Student: The target is the CBM20 domain of cyclomaltodextrin glucanotransferase from Niallia circulans: VLSGDQVSVRFVVNNATTALGQNVYLTGSVSELGNWDPAKAIGPMYNQVVYQYPNWYYDVSVPAGKTIEFKFLKKQGSTVTWEGGSNHTFTAPSSGTATINVNWQP

The starting design is an antibody Fv: VH: QVQLVQSGAEVKKPGASVKVSCKASGYTFTDYYINWMRQAPGQGLEWMGWIDVRIGKTKYADKFQGRVTFTLDTSISTAYMELSRLRSDDTAVYYCARALNNYRISVYWGQGTLVTVSS VL: DVVMTQSPLSLPVTLGQPASISCRSSQSLVNKNGITFLHWYLQKPGQSPQLLIYKASDRASGVPDRFSGSGSGTDFTLKISRVEAEDVGVYYCMQTLTTPQTFGQGTKLEIK

The predicted pose of the binder on its target:
Amino acid sequence: VLSGDQVSVRFVVNNATTALGQNVYLTGSVSELGNWDPAKAIGPMYNQVVYQYPNWYYDVSVPAGKTIEFKFLKKQGSTVTWEGGSNHTFTAPSSGTATINVNWQP
Amino acid sequence: QVQLVQSGAEVKKPGASVKVSCKASGYTFTDYYINWMRQAPGQGLEWMGWIDVRIGKTKYADKFQGRVTFTLDTSISTAYMELSRLRSDDTAVYYCARALNNYRISVYWGQGTLVTVSS
Amino acid sequence: DVVMTQSPLSLPVTLGQPASISCRSSQSLVNKNGITFLHWYLQKPGQSPQLLIYKASDRASGVPDRFSGSGSGTDFTLKISRVEAEDVGVYYCMQTLTTPQTFGQGTKLEIK
């Protein structure tokens, strides 16, 4: 982390199976995650190298110390499918990096 | 409609380079990888590598490492493959294809570009 | 590199009869999460390859149900229950689990 007000967080969602050509995206309560707007969601997330399909990851710089709500969604063309259940929540560390590992909620 | 349109056939001498273009339409270009393949006349298919269109990261098959370069012009939704120090055994049809993030499968292929290398 | 071996390499078939193509890989095509990365393509004469089957057994959109795929691990089969004239071409199995992605040698299907 090079900024005193941002930290790098690795978001990991497991078991997010997708149709052929459907991708996984991330959004949430901060502008770095698109402020819950599916058109501004972060992605497509990655699913090889570090984590393998059907697990997806993406690294995002977010405000240090901030409590963030977030959710994943799947997109194929103009069709958006939101993750079910309650929003995920975490508080970013004040410095360094973090990894947040959750399961796709149907 | 997803479409990949490639540049026309090329005839090259050994030692030269070739640059094949692949113009994409009908989808968000930066959301998918581009795979490059080739097929020598009468032969099977061979994977050359991929490029992650969002960030420009590449992976090349070892046999092409050092001779092939994948580049992008995202303003015109176009991917490029350049192969240098051409040899006669580089004569082939070269294909680009949109690779899906799940399974890394190539589904929509360009029409192919014949590159003939002869002295 | 993962070697993909197809048999037969040449497959003459009478219209309306079944056809079967075998593909073997030099190592398992199942990732650590249980997903199989074996796929089948058809390249019709003069055309680019088109996807038929992905994940060993799932048909791509628009592919007739006379095409079916099966197998697991290292042994895979593509079957055509009733060959039609439009099925002529070269069939390739292909793996995308590891790089380089690799293809079988191809099986040329012809109507005899």

How does it sit on the target?

Tutor: The structures and binding effects are all computed estimates, which experiments would have to confirm. Numbering runs sequentially along each chain.

Heavy CDR3 occupies the middle, where Asn101 and Asn102 supply hydrogen bonds and Leu100, Tyr103 and Ile105 gather around target Leu20, joined by light Tyr54. On one flank, heavy Asp31 and Arg54 reach target Tyr25, Pro44 and Tyr46. On the other, light CDR1 meets the target loop from Gln52 to Pro54.

Student: Should heavy T58I with heavy N101T go into the affinity-maturation round?

Tutor: No; the pair is predicted to undermine binding severely. Heavy Asn101 hydrogen-bonds to target Asn23 and Asn47, while heavy Thr58 has no stable contact. Branched threonine may fit poorly at 101, but the candidate has no reliable pose, and neither edit is isolated.

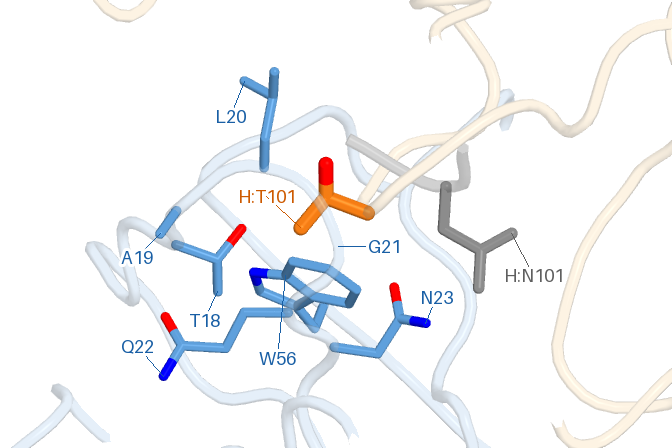
Heavy N101T near target Gly21, Asn23 and Trp56, with the old side chain gray, the new one orange and target residues blue. In every panel, a dashed line is a polar contact in that particular model; the discussion ignores those that don't recur across predictions.

Student: Does light Y54L weaken binding?

Tutor: Yes, sharply, in the prediction. This framework tyrosine rests against target Leu20, and with leucine no convincing pose emerges. Being hydrophobic is apparently insufficient here; the broad ring may matter.

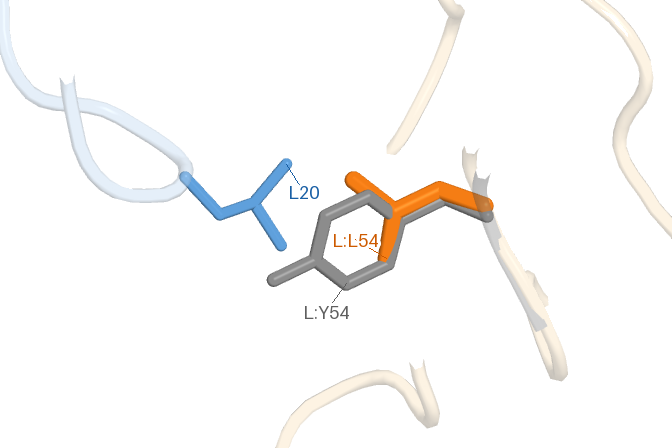
Light Y54L beside target Leu20.

Student: If we make heavy R104G, do we lose affinity?

Tutor: Yes, predicted affinity falls. Arginine lies against target Gln48, which glycine hardly reaches, and heavy Asn101 loses its hold on target Asn23. Glycine may leave CDR3 too flexible, despite some new packing elsewhere.

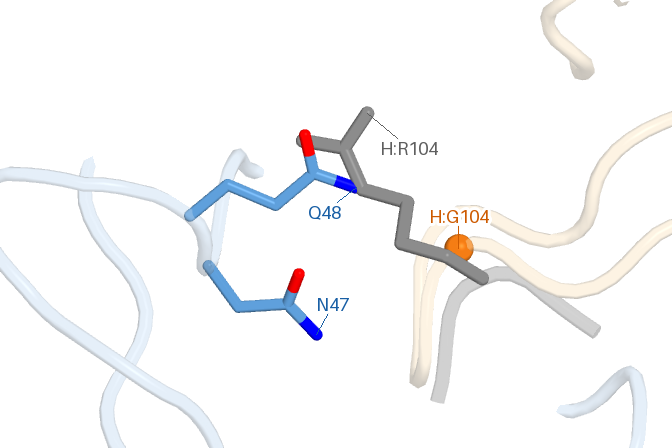
Heavy R104G with target Asn47 and Gln48.

Student: Is binding better after heavy D31L, or not?

Tutor: Not better; it's predicted to be worse. Leucine keeps this CDR1 position against target Pro44 but cannot replace aspartate's hydrogen bond to target Tyr25. Heavy Tyr32 and Arg54 also lose bonds to the target backbone, suggesting that the polar contact helps align this flank.

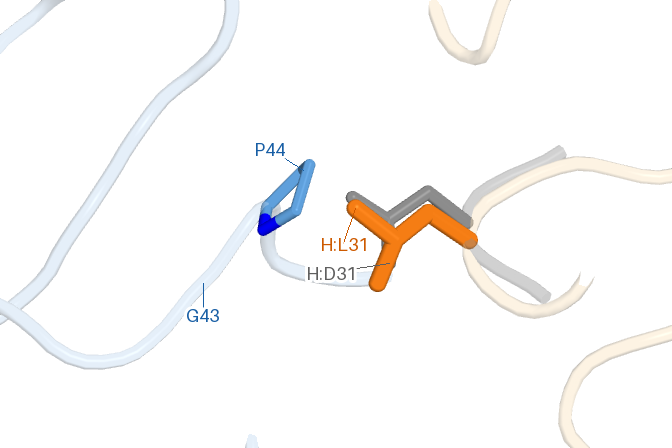
Heavy D31L near target Gly43 and Pro44, with the old binder laid onto the new pose.

Student: How's binding affected by heavy D31G, R54Q and R104F together?

Tutor: Very negatively, by prediction. The original side chains engage target Tyr25, Gly43, Pro44, Tyr46 and Gln48, so several attachments change at once. Without a dependable new pose, the damage cannot be traced to any one.

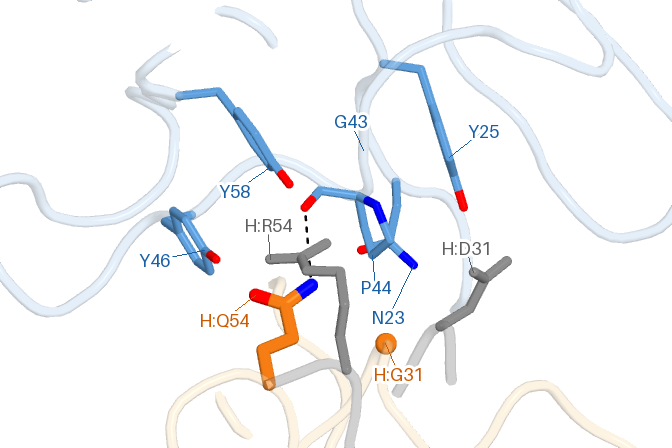
Heavy R54Q and D31G near target Tyr25, Pro44 and Tyr46.

Student: Does the heavy Y103V candidate outperform the best design so far?

Tutor: No, they're predicted to bind alike, so the starting design stays. Valine retains packing against target Tyr53 but gives up the hydrogen bond to it and the contact with target Leu20. New contacts, including heavy Tyr33 with target Gln48, may compensate.

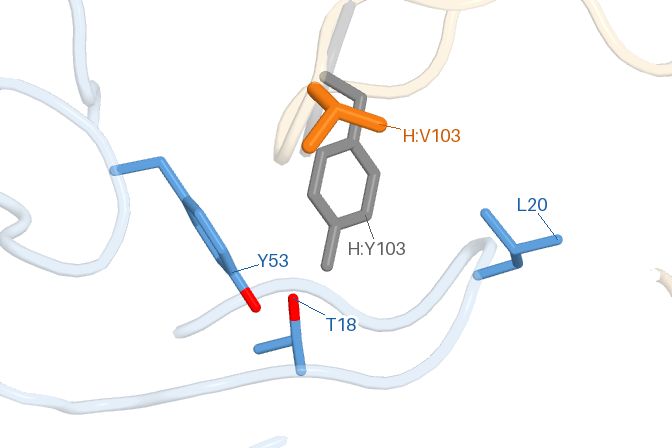
Heavy Y103V with target Thr18, Leu20 and Tyr53.

Student: Should light N31T go into the maturation round?

Tutor: Probably not; it seems to undermine predicted binding. Light Asn31 hydrogen-bonds to the backbone of target Tyr53, whereas threonine only grazes target Gln52. Its hydroxyl may lack the reach of asparagine's amide.

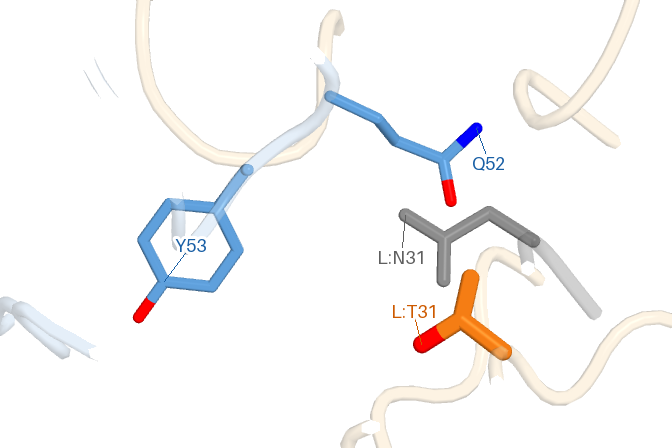
Light N31T beside target Gln52 and Tyr53.

Student: Do heavy I55Q, Y103Q and R104F weaken binding?

Tutor: Yes, predicted binding is far weaker. Heavy Ile55 only brushes target Tyr46, but heavy Tyr103 covers target Leu20 and Tyr53, and heavy Arg104 meets target Gln48. Polar glutamine at 103 may suit that hydrophobic patch poorly, though the new pose is uncertain and the edits come together.

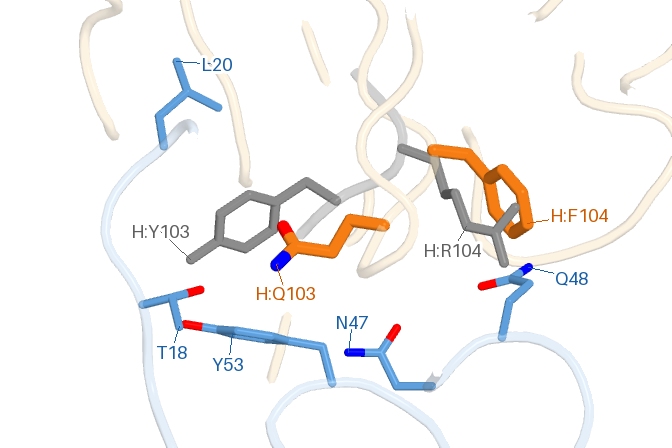
Heavy Y103Q and R104F near target Leu20, Gln48 and Tyr53.

Student: If we make light N31M, N33T and I35F, do we lose affinity?

Tutor: Yes, computed affinity falls steeply. The two asparagines bond to the target backbone at Gln52 and Tyr53, and the isoleucine leans on target Tyr53 and Pro54. Removing both amides while adding bulk plausibly spoils that fit, but no trustworthy pose shows how.

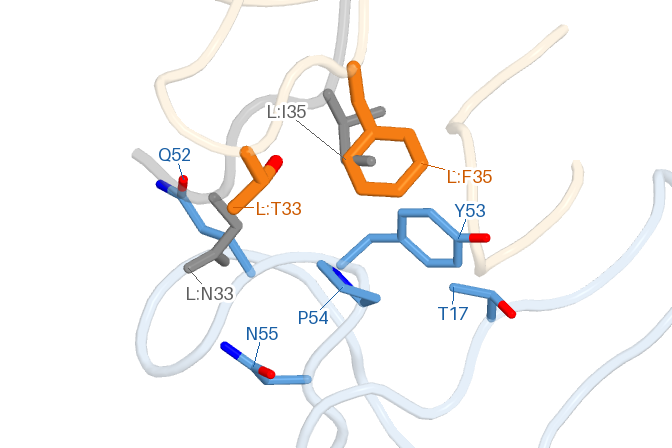
Light N33T and I35F near target Gln52, Tyr53 and Pro54.

Student: Is binding better after heavy R54V, or not?

Tutor: Not better; it's about unchanged in the prediction, and the edit isn't kept. This CDR2 arginine hydrogen-bonds to target Gly43, Pro44 and Tyr46, while valine scarcely reaches that stretch. Exposed hydrogen bonds compete with water, so these may be worth little, or new packing by heavy Asn101 on target Pro44 may offset them.

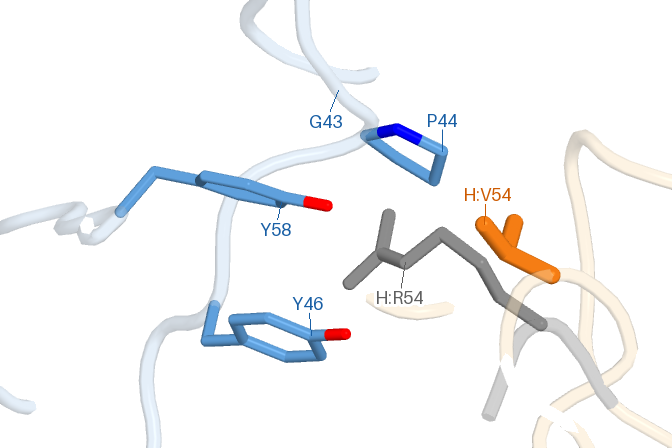
Heavy R54V with target Gly43, Pro44 and Tyr46.

Student: How's binding affected by heavy N101Q?

Tutor: Negatively, as modelled. Glutamine still touches target Asn23 but loses the hydrogen bond to it, reaching instead to target Pro44 and the Met45 backbone. Heavy Tyr32 also loses its bond to target Gly21. The same amide on a longer arm seems to fit less well.

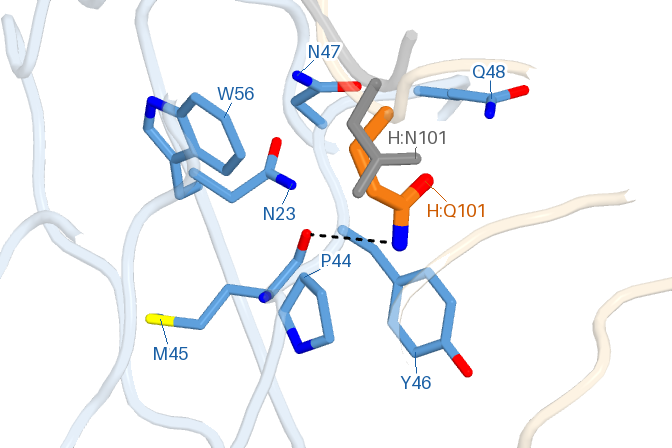
Heavy N101Q among target Asn23, Pro44, Met45 and Asn47.

Student: Does the candidate with heavy D31Y, N101S and N102Y outperform the best design so far?

Tutor: No, it's predicted to underperform badly. Heavy Asn102 bonds to target Thr18, Ala19 and Gly21, while the other two original residues bond to target Tyr25, Asn23 and Asn47. The replacements may disrupt this polar network, but their placement is unreliable and no single edit can be blamed.

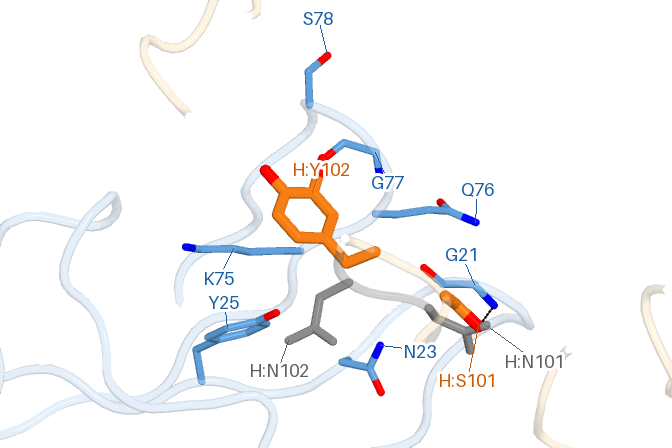
Heavy N102Y and N101S near target Gly21, Asn23 and Tyr25, with the old binder laid onto the new pose.

Student: Should heavy R104H with light N31H go into the maturation round?

Tutor: No; expected binding drops greatly. The original residues contact target Gln48 and the Tyr53 backbone, respectively. Histidine's rigid ring may mimic neither, although there is no credible pose to check that against.

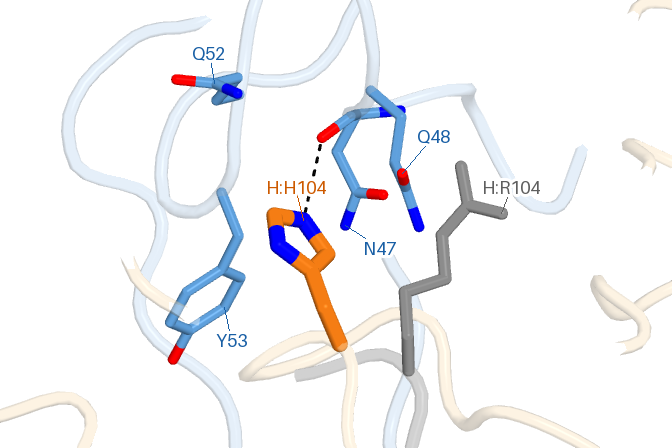
Heavy R104H near target Asn47, Gln48, Gln52 and Tyr53.

Student: Do heavy R54I, heavy Y103I and light Y54W weaken binding?

Tutor: No, predicted binding looks unaffected, and we still keep the starting design. Heavy Ile54 loses arginine's hydrogen bonds, heavy Ile103 retains only packing on target Tyr53, and light Trp54 covers target Ala19 as well as Leu20. That fits an aromatic preference at light 54, though gains and losses could be cancelling.

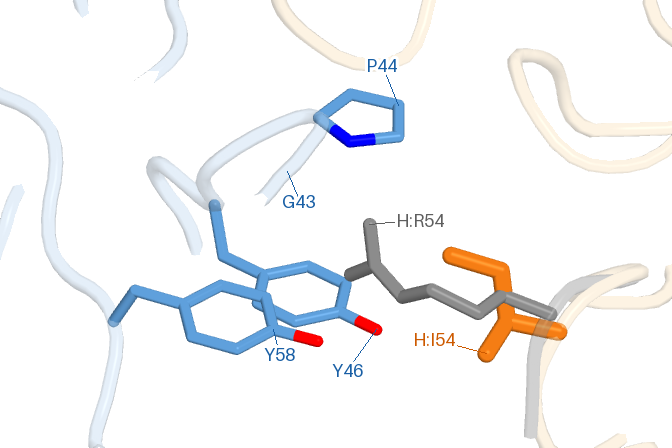
Heavy R54I with target Gly43, Pro44 and Tyr46.

Student: If we make heavy L100A and R104A, do we lose affinity?

Tutor: No, we're predicted to gain it, and this becomes the best design so far. Heavy Ala100 keeps target Leu20 but releases Gly21, while heavy Ala104 leaves target Gln48 and skims Val49 and Val50. Heavy Tyr32 now packs against target Gly21, heavy Val107 meets target Leu20, and light Asn31 bonds to the target Val50 backbone. Smaller side chains may let their neighbours settle closer, but the credit belongs to the pair.

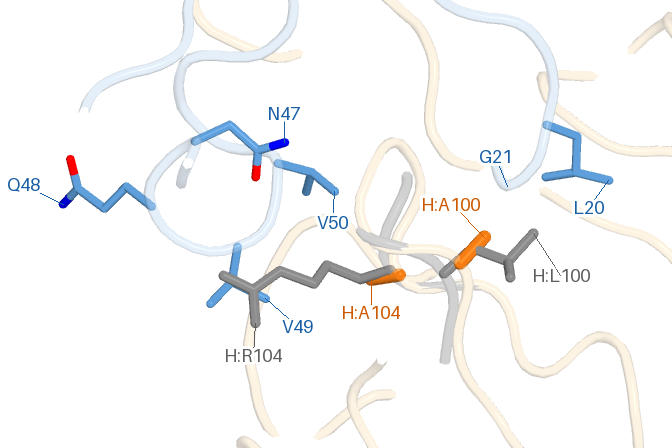
Heavy L100A and R104A near target Leu20, Gly21, Gln48, Val49 and Val50.

Student: With those alanines in place, is binding better after heavy N102I, or not?

Tutor: No, it's computed to be worse. Asparagine bonds to target Thr18, Ala19 and Gly21 and nestles against target Tyr53 and Trp56. Isoleucine's side chain cannot hydrogen-bond, and it lands by target Pro44 as the pose shifts. The amide seems to help fix the binder's position.

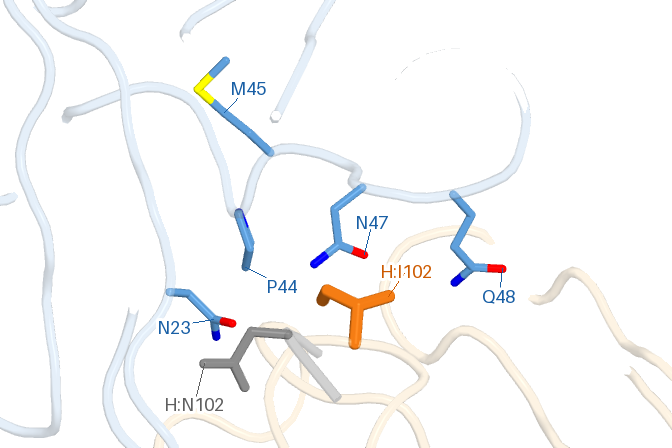
Heavy N102I near target Asn23, Pro44 and Asn47, with the old binder laid onto the new pose.

Student: How's binding affected by adding just heavy Y103I?

Tutor: Positively, in the prediction, so it joins the two alanines. Isoleucine gives up tyrosine's hydrogen bonds to target Thr18 and Tyr53 but still packs against Leu20 and Tyr53. Heavy Ile105 regains target Leu20, and the heavy Asn102 backbone bonds to target Asn47. Compact hydrophobic packing seems sufficient here. The earlier valine and isoleucine candidates lack this position's Leu20 contact and merely tie, so context probably matters.

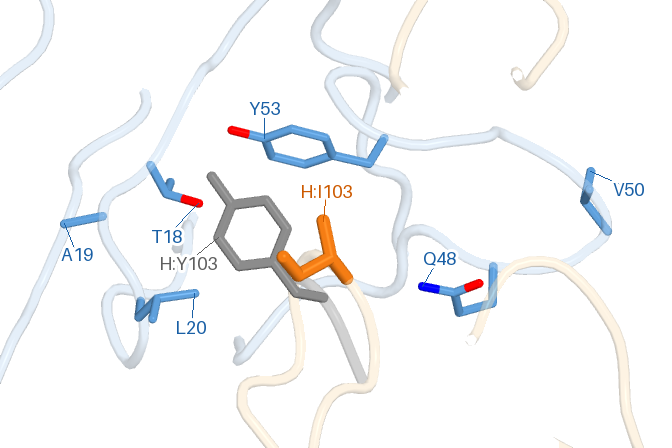
Heavy Y103I with target Thr18, Leu20 and Tyr53.

Student: Does the light T99E candidate outperform that design?

Tutor: No, it underperforms in predicted binding. Neither residue at this light CDR3 position makes lasting contact with the target. Heavy Asn101 and Asn102 lose their backbone bonds to target Asn47, and heavy Ile105 leaves target Leu20, but the contacts don't explain why.

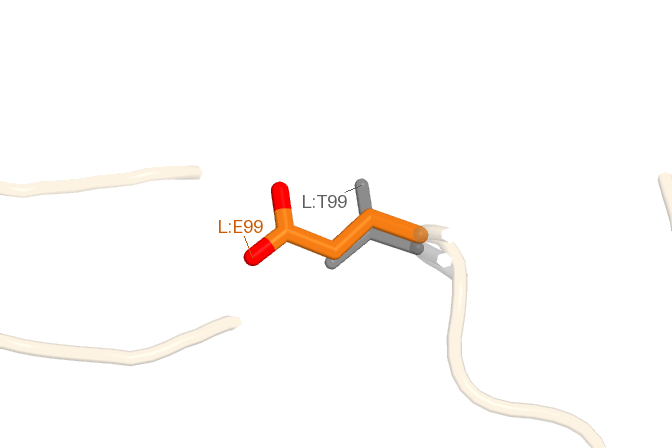
Light T99E, with no target residue close enough to draw.

Student: Should heavy I55D, heavy A100S and light T98N go into the maturation round?

Tutor: Yes; they seem to boost predicted binding slightly, and all are kept. Heavy 55 still only brushes target Tyr46, heavy Ser100 touches target Leu20 more lightly than alanine, and light 98 remains without stable contact. Heavy Arg54 trades bonds to the target Gly43 and Pro44 backbone for Met45, and regains packing on Tyr46. None of this clearly explains the small gain.

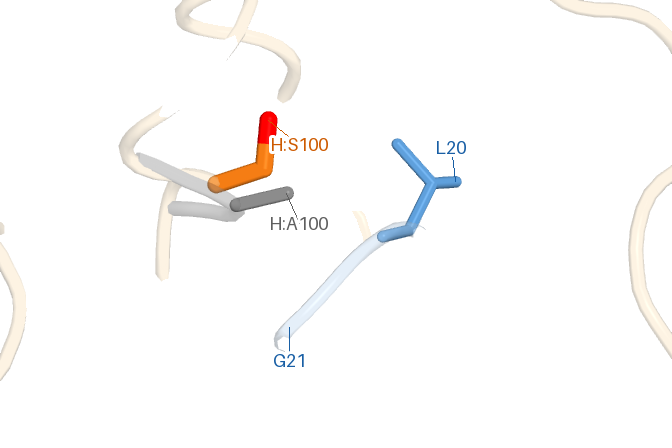
Heavy A100S beside target Leu20 and Gly21.

Student: Which design is best overall?

Tutor: The one carrying heavy I55D, L100S, Y103I and R104A with light T98N. Its predicted binding is far better than the starting design's, and its interface is modelled with confidence.

Its sequence is: VH: QVQLVQSGAEVKKPGASVKVSCKASGYTFTDYYINWMRQAPGQGLEWMGWIDVRDGKTKYADKFQGRVTFTLDTSISTAYMELSRLRSDDTAVYYCARASNNIAISVYWGQGTLVTVSS VL: DVVMTQSPLSLPVTLGQPASISCRSSQSLVNKNGITFLHWYLQKPGQSPQLLIYKASDRASGVPDRFSGSGSGTDFTLKISRVEAEDVGVYYCMQTLNTPQTFGQGTKLEIK

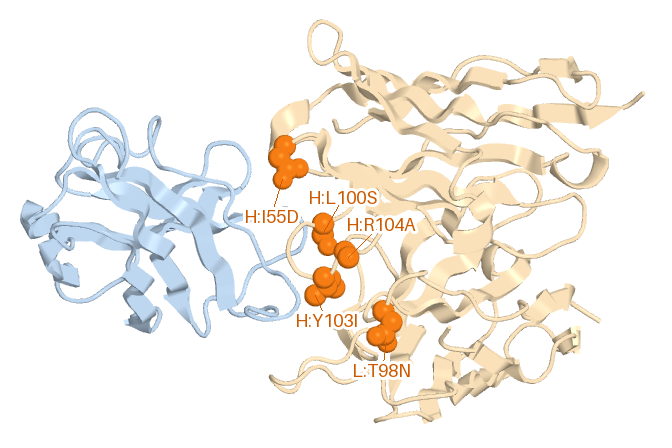
The whole final complex, with the target pale blue, the binder pale orange and side chains that differ from the start as orange spheres.

Student: What does this target want from a binder?

Tutor: The predictions favor short polar side chains beside a hydrophobic patch. Heavy Asn101 serves target Asn23 and Asn47, heavy Asn102 serves target Thr18 and Ala19, and heavy Asp31 serves target Tyr25. Light Asn31 and Asn33 hold the target backbone around Tyr53, though the evidence for each is less certain.

For packing, they favor heavy Ile103 against target Leu20 and Tyr53, supported by heavy Ile105, light Ile35 and an aromatic ring at light 54. Small residues at heavy 100 and 104 are favored together, and heavy 54 tolerates valine despite arginine's many contacts.

They argue against hydrophobic replacements at heavy 31 or 102, a longer amide at heavy 101, glycine at heavy 104, leucine at light 54 and glutamate at light 99.